# An antibody Fv against the phosphocarrier protein HPr

The starting design is an antibody Fv that sits across a mostly helical face of bacterial HPr. All structures and binding effects described here are computed estimates that experiments would have to confirm.

Target: MVSRIIEITNKSGLHVRPAARLSKAAEHCSSKVEIVYEGTVINAKSLLNIVSKAIAKGTEVELRCTGTNEEEDLEYMAEAFQNLE

Starting design, numbered sequentially along each chain: VH: DVQLQESGPSLVKPSQTLSLTCSVTGDSITTNSWSWIRKFPGNRLEYMGYVLDDGGSGYNPSLKSRISITRDTSKNQYYLDLNSVTTEDTATYYCANDKLDYWGQGTLVTVSA VL: DIVLTQSPATLSVTPGNSVSLSCRASQSIDELLHWYQQKSHESPRLLIKYADLLASGIPSRFRGRGRGTRFRLSINSVETEDFGMYFCQQILNLIMTFGGGTKLEIK

Folding the sequences together gives this model.
Amino acid sequence: MVSRIIEITNKSGLHVRPAARLSKAAEHCSSKVEIVYEGTVINAKSLLNIVSKAIAKGTEVELRCTGTNEEEDLEYMAEAFQNLE
Amino acid sequence: DVQLQESGPSLVKPSQTLSLTCSVTGDSITTNSWSWIRKFPGNRLEYMGYVLDDGGSGYNPSLKSRISITRDTSKNQYYLDLNSVTTEDTATYYCANDKLDYWGQGTLVTVSA
Amino acid sequence: DIVLTQSPATLSVTPGNSVSLSCRASQSIDELLHWYQQKSHESPRLLIKYADLLASGIPSRFRGRGRGTRFRLSINSVETEDFGMYFCQQILNLIMTFGGGTKLEIK
Repeated sequence: MVSRIIEITNKSGLHVRPAARLSKAAEHCSSKVEIVYEGTVINAKSLLNIVSKAIAKGTEVELRCTGTNEEEDLEYMAEAFQNLE
Repeated sequence: DVQLQESGPSLVKPSQTLSLTCSVTGDSITTNSWSWIRKFPGNRLEYMGYVLDDGGSGYNPSLKSRISITRDTSKNQYYLDLNSVTTEDTATYYCANDKLDYWGQGTLVTVSA
Repeated sequence: DIVLTQSPATLSVTPGNSVSLSCRASQSIDELLHWYQQKSHESPRLLIKYADLLASGIPSRFRGRGRGTRFRLSINSVETEDFGMYFCQQILNLIMTFGGGTKLEIK
């Protein structure tokens, strides 16, 4: 398992459209991809679970990737977070 | 692998409450969110609502205050209650995960006097 | 209130030929659209996620594309197992809606 702290910087936070971008990106990963927010572990491949947490701009979350390609998937997902609008 | 199975009555009288159970195996219901969908005669699909990984619920506005979706984590089951049914509620009812890539087999419920 | 209109309602095809199914949204939904197949007496099966992402275990003869209001599902070299109903679904709203479906039948 590898992880990184990510600050949510996009204007709307993790609403449906940004959350869908993250979920779609996570679906490209072979790793298990999780977002940890305030002690809650969120399956990043689930759009509904991401949106339901109402994670706002300025929040720090832990991005976790677990699997054979976990290091590549972590970088891929970290880039997806940075490209949110 | 995750498996879902619907159970409940196949016949319900008008004005009664339709109650269905979805039993989940192969995963804990607390690690995901879960859905109810129905298919009417004539092949129309309707998304009814969901229960979240934290136990919260959301519902299709067309079902308004008639619907309740709840869960029992100790039994690894979640439930559909649909109040005040009419013949228009006759449909095949499916449980599924939130991504809709795992579905139960479906159960036909007929609402008839 | 997002309405999905699928066309044609019925599509007849000889196995081995290719087809394209259409789904139109009443407003832009970006790529937030899924496709499902439902054969007789079976549960729906997820085919395509997010307009163009092939779901797990789905043959590569299925392809999705589109963005905004216009979406297509293509099936190259239709096989006899492909006959049935096809539904699009928008996921922009958390309470999702489905299109009315396209019936794919043998010619």

Heavy Ser33, Tyr50, Leu52 and Asp98, with light Leu94, surround target Leu48. Salt bridges join heavy Asp53 to target Lys53, and light Asp30, Glu31 and Asp52 to target Arg17, Arg21 and Lys24, respectively. Heavy Lys99 and light Lys49 both pair with target Glu27. This design is the first lead.

## Heavy Asp32 and Tyr52, light Trp50 and Glu52

With aspartate in place of heavy Asn32, tyrosine in place of heavy Leu52, tryptophan in place of light Tyr50 and glutamate in place of light Asp52, predicted affinity decreases. The heavy substitutions leave their contacts much as before. In light CDR-L2, tryptophan lacks the hydrogen bond to target Ser23, and the longer glutamate drops the salt bridge to target Lys24, although light Glu31 takes it up.

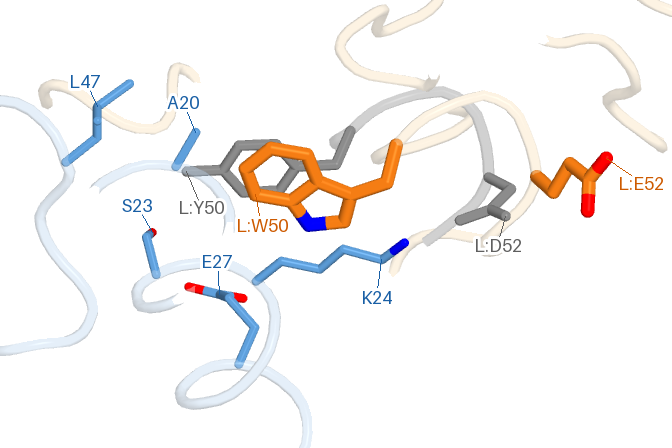
Light Trp50 and Glu52 near target Ser23 and Lys24, with old side chains gray, new ones orange and target residues blue. These views use one predicted model apiece and draw its polar contacts as dashes; a bond that most other predictions lack is treated as absent in the text.

## Heavy Ser98, light Val53, Ser91 and Ala92

A design with serine in place of heavy Asp98 and light Ile91, valine in place of light Leu53 and alanine in place of light Leu92 scores below the current lead. Heavy Ser98 loses the hydrogen bond to target Ser46, while the smaller light side chains withdraw from target Leu47, His28 and Val16. No single loss can be assigned the blame.

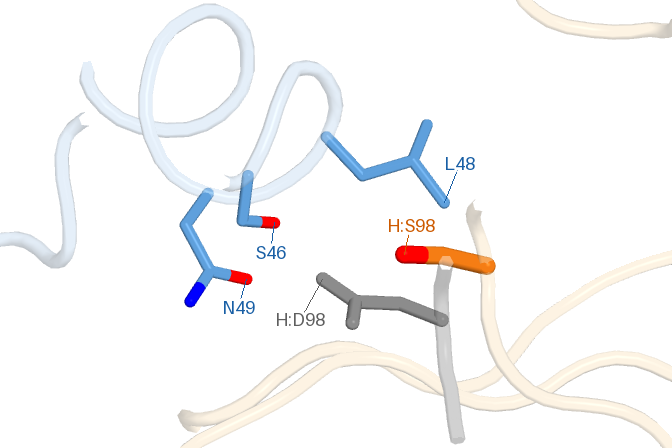
Serine in place of heavy Asp98, near target Ser46 and Leu48.

## Heavy Leu99, light Trp50

Leucine in place of heavy Lys99 and tryptophan in place of light Tyr50 leave predicted affinity essentially unchanged. Leucine trades the salt bridge to target Glu27 for nonpolar contact with Leu47, and tryptophan hydrogen-bonds to target Glu27 instead of Ser23. Gains and losses may cancel, and the lead stands.

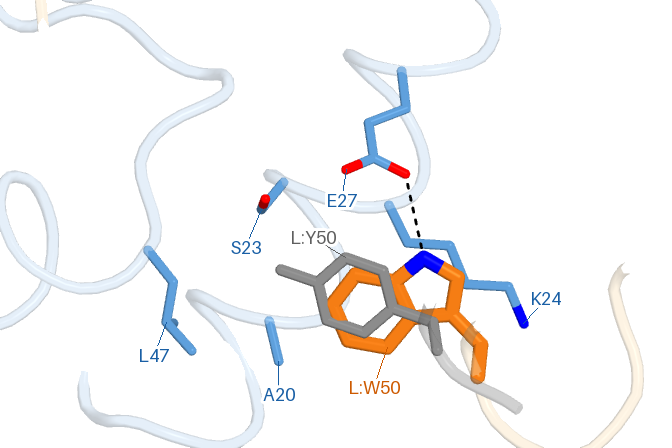
Tryptophan in place of light Tyr50, near target Ala20, Lys24 and Glu27.

## Heavy Ser52, light Val91

Predicted affinity is lower with serine in place of heavy Leu52 and valine in place of light Ile91. Valine still reaches target Leu47, but serine loses target Leu48 and only grazes Ser52. Reduced nonpolar cover from CDR-H2 is the likelier cost.

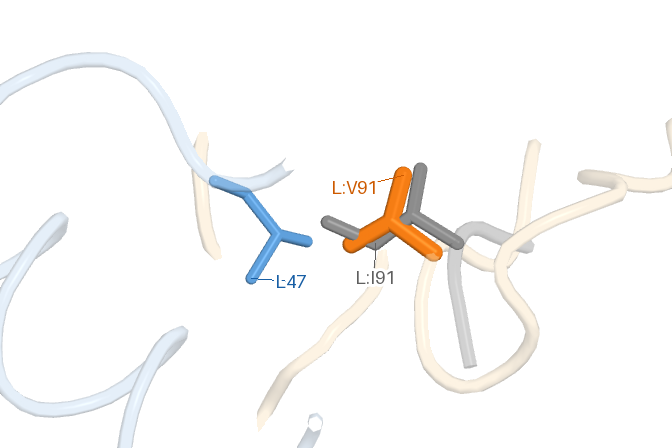
Valine in place of light Ile91, beside target Leu47.

## Heavy Trp54, light Trp50, Tyr53 and Met92

Tryptophan in place of both heavy Asp54 and light Tyr50, tyrosine in place of light Leu53 and methionine in place of light Leu92 give a design that ranks lower. The added bulk gains little: heavy Trp54 skims the surface, and light Tyr53 meets target His28 as leucine did. Light Trp50 lacks the bond to target Ser23, and light Met92 misses target Val16.

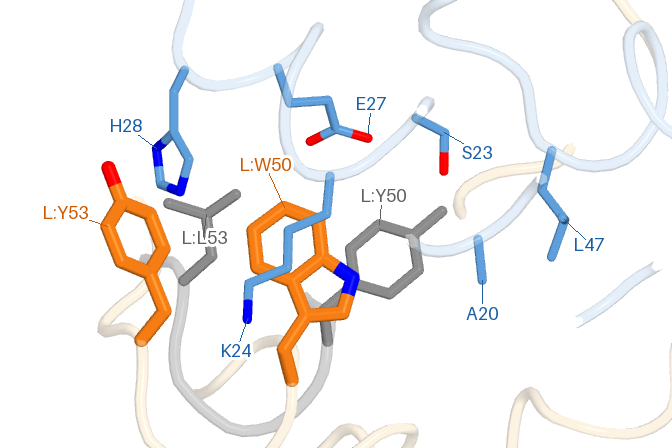
Light Trp50 and Tyr53 near target Lys24, Glu27 and His28.

## Heavy Thr33, light Gln29

With threonine in place of heavy Ser33 and glutamine in place of light Ile29, predicted affinity decreases. Threonine retains serine's contacts with target Leu48 and Asn49, and light position 29 remains marginal. Contacts with target Leu47, Leu48 and Lys24 lapse elsewhere, so the effect may be indirect.

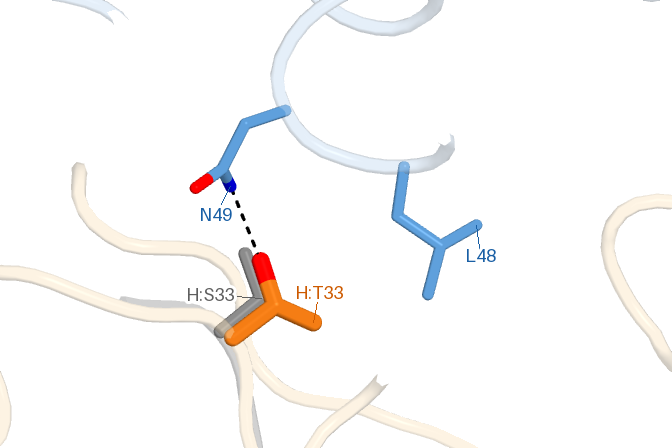
Threonine in place of heavy Ser33, beside target Leu48 and Asn49.

## Heavy Asn54, light Asn49

Asparagine in place of both heavy Asp54 and light Lys49 increases predicted affinity. Neither asparagine holds a stable contact: a marginal approach to target Lys53 disappears, as does the framework salt bridge to target Glu27. The contacts do not explain the gain. This design becomes the current lead.

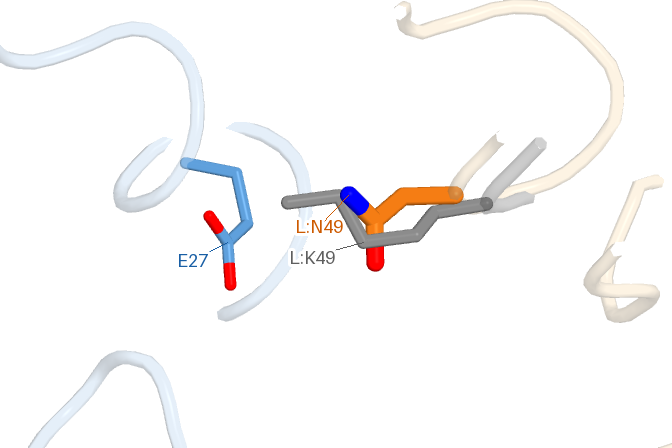
Asparagine in place of light Lys49, near target Glu27.

## Light Val30, Glu52 and Phe92

A design carrying valine in place of light Asp30, glutamate in place of light Asp52 and phenylalanine in place of light Leu92 scores far below the current lead. Valine cannot pair with target Arg17, and glutamate again leaves target Lys24 to light Glu31. Phenylalanine merely keeps leucine's contact with target Arg17. Losing both aspartate salt bridges plausibly drives the fall.

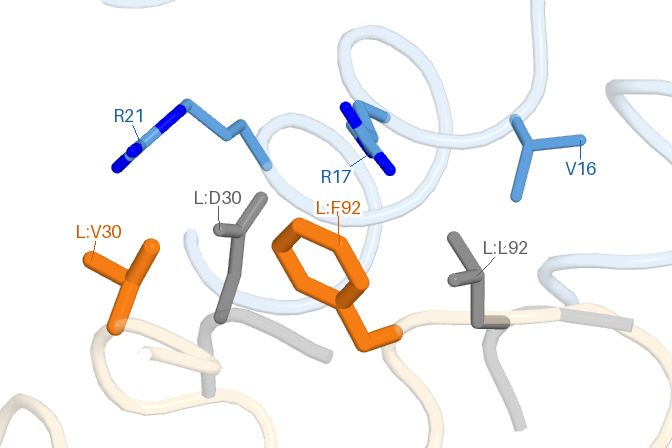
Light Val30 and Phe92 near target Val16, Arg17 and Arg21.

## Heavy Ala98, light Asp50 and Glu52

Predicted affinity is much lower with alanine in place of heavy Asp98, aspartate in place of light Tyr50 and glutamate in place of light Asp52. No reliable binding arrangement emerges, so the new contacts are unknown. The replaced residues supply polar bonds to target Ser46, Ser23 and Lys24, along with a ring that lies against the helix.

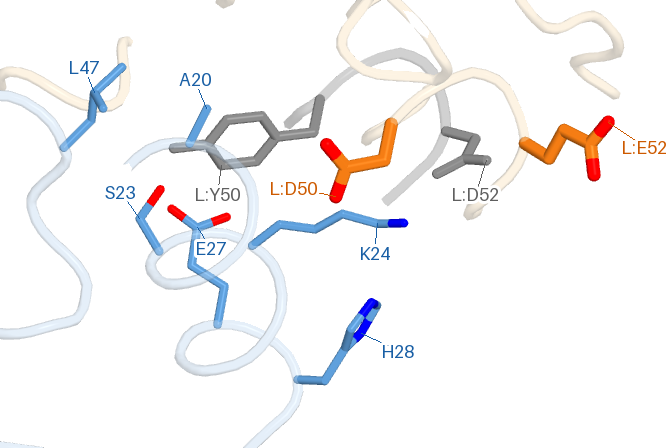
Light Asp50 and Glu52 with target Ser23, Lys24 and Glu27.

## Heavy Glu99, light Ile32, Val53 and Ser91

With glutamate in place of heavy Lys99, isoleucine in place of light Leu32, valine in place of light Leu53 and serine in place of light Ile91, the design ranks higher. The charge reversal in CDR-H3 gives up target Glu27, but adds a hydrogen bond to Asn43 and contact with Ser46. It also sets an acid beside target Lys45, which may help.

Light Ile32 keeps target Ala20, light Val53 adds target Glu27 to its contacts, and light Ser91 largely releases target Leu47. The last two also appeared in a lower-ranking design, so context seems to matter. All four enter the current lead.

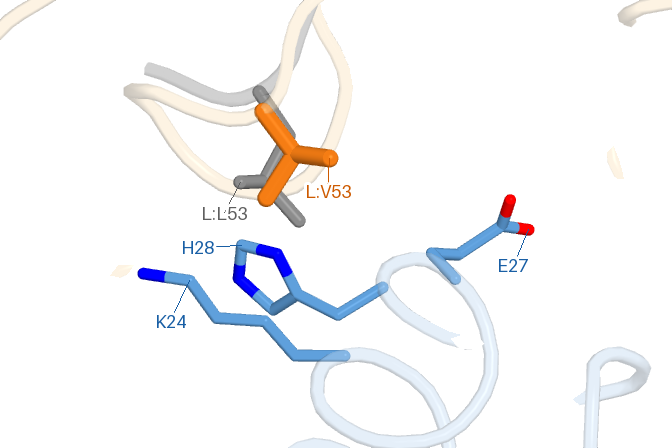
Valine in place of light Leu53, beside target Lys24, Glu27 and His28.

## Heavy Leu98, light Thr30 and Phe32

Leucine in place of heavy Asp98, threonine in place of light Asp30 and phenylalanine in place of light Ile32 sharply decrease predicted affinity. The complex cannot be modelled with confidence. The acids that engage target Ser46 and Arg17 are gone, and phenylalanine may be too large for the space by target Ala20.

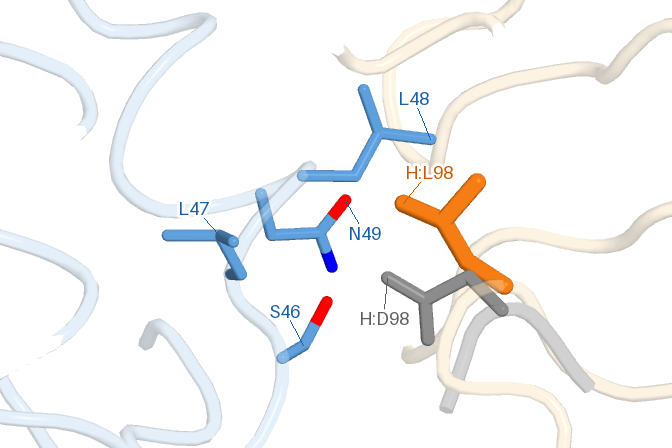
Leucine in place of heavy Asp98, laid onto the earlier design's pose near target Ser46 and Leu48.

## Heavy Ala30 and Asp33, light Lys49

Predicted affinity is higher with alanine in place of heavy Thr30, aspartate in place of heavy Ser33 and lysine in place of light Asn49. Heavy position 30 stays clear of the target. Heavy Asp33 keeps target Leu48 and bonds to both the side chain and backbone of Asn49, a good use of a carboxylate's two oxygens. The restored light Lys49 pairs with target Glu27 and may offset the repulsion from heavy Glu99, now nearby. All three are carried forward.

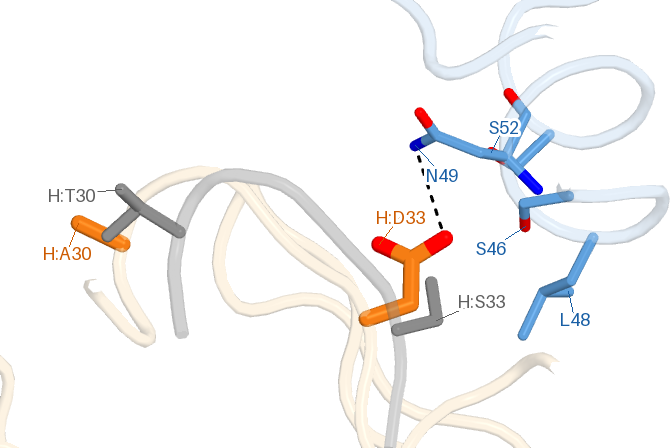
Heavy Ala30 and Asp33, shown with target Leu48 and Asn49.

## Heavy Gln52 and Ser53, light Trp92

Glutamine in place of heavy Leu52, serine in place of heavy Asp53 and tryptophan in place of light Leu92 yield a design that ranks far lower. Its placement on HPr is uncertain. CDR-H2 gives up the leucine covering target Leu48 and the acid engaging Asn49 and Lys53, while tryptophan may fit poorly at target Val16 and Arg17.

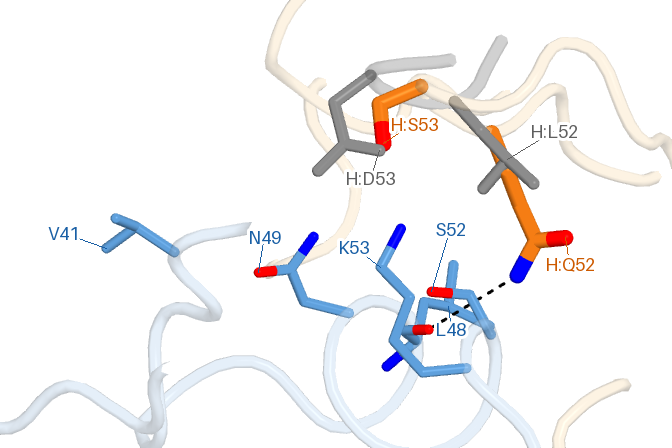
Heavy Gln52 and Ser53 with target Leu48, Asn49, Ser52 and Lys53.

## Heavy Gln99, light Asn49, Gln50 and Val91

With glutamine in place of heavy Glu99 and light Tyr50, asparagine in place of light Lys49 and valine in place of light Ser91, the design scores below the current lead. Heavy Gln99 turns repulsion from target Glu27 into a hydrogen bond, and light Val91 regains target Leu47. However, light Asn49 loses the salt bridge to target Glu27, and light Gln50 keeps the bond to target Ser23 but covers less of the helix. The added hydrogen bonds apparently do not compensate.

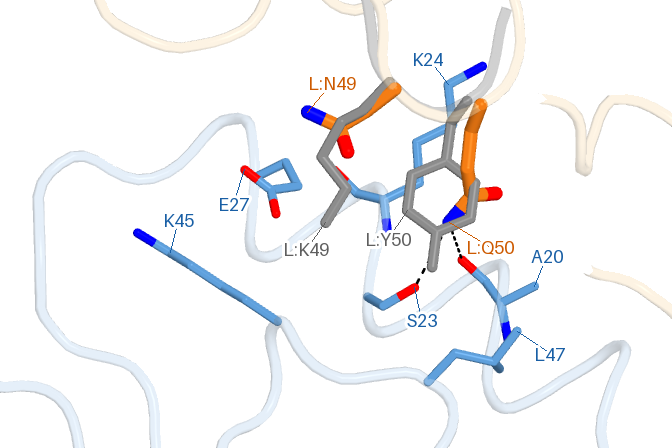
Light Asn49 and Gln50 near target Ala20, Ser23 and Glu27.

## Heavy Asn53, light Phe32 and Ser50

Predicted affinity decreases steeply with asparagine in place of heavy Asp53, phenylalanine in place of light Ile32 and serine in place of light Tyr50. No dependable model of the complex results. Neutral asparagine cannot form the salt bridge to target Lys53, serine lacks tyrosine's broad surface, and phenylalanine may again crowd target Ala20.

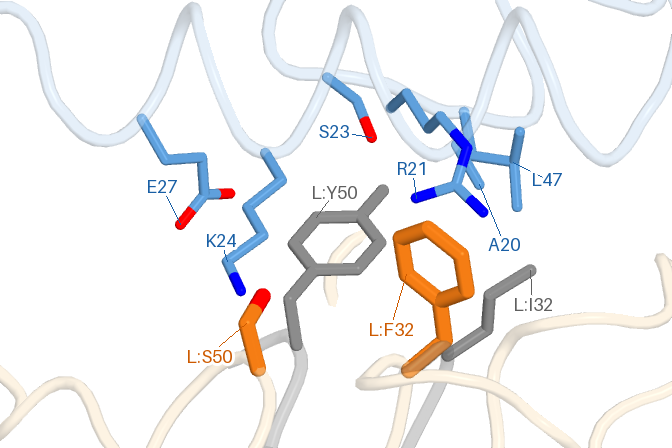
Light Phe32 and Ser50 with target Ala20, Ser23 and Lys24.

## The resulting design and its interface

The best design ranks far above the start and has a confidently predicted interface. It carries heavy Ala30, Asp33, Asn54 and Glu99, and light Ile32, Val53 and Ser91, with light Lys49 restored.

Sequence: VH: DVQLQESGPSLVKPSQTLSLTCSVTGDSIATNDWSWIRKFPGNRLEYMGYVLDNGGSGYNPSLKSRISITRDTSKNQYYLDLNSVTTEDTATYYCANDELDYWGQGTLVTVSA VL: DIVLTQSPATLSVTPGNSVSLSCRASQSIDEILHWYQQKSHESPRLLIKYADVLASGIPSRFRGRGRGTRFRLSINSVETEDFGMYFCQQSLNLIMTFGGGTKLEIK

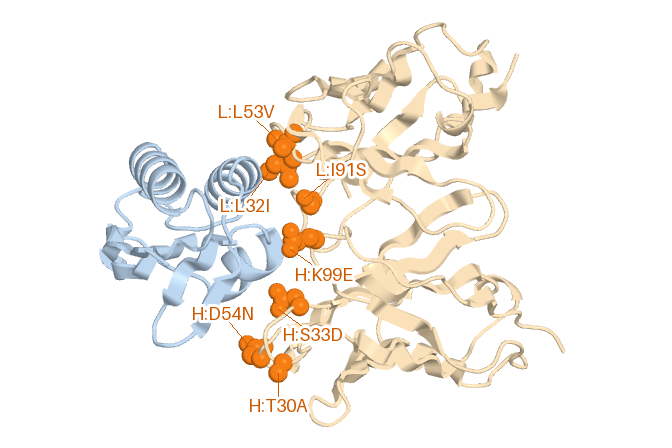
The whole complex, with the target pale blue, the binder pale orange and side chains that differ from the start as orange spheres.

The predictions favor nonpolar cover for target Leu48 from heavy Tyr50, heavy Leu52 and light Leu94, bordered by short acids. These are heavy Asp33 at target Asn49, heavy Asp53 at Asn49 and Lys53, and heavy Asp98 at Ser46. Heavy Glu99 is accommodated near target Asn43 and Lys45, alongside light Lys49 paired with target Glu27.

On the other helix, they favor light Asp30 and Asp52 against target Arg17 and Lys24, light Tyr50 for its ring and its bond to target Ser23, and moderate aliphatic side chains at light 32, 53 and 92. Changes to avoid include neutralizing the aspartates that contact the target, lengthening light Asp52, shrinking light Tyr50, making heavy 52 small or polar, and placing aromatics at light 32 or 92. Because every design combines substitutions, these preferences are inferred from patterns across designs.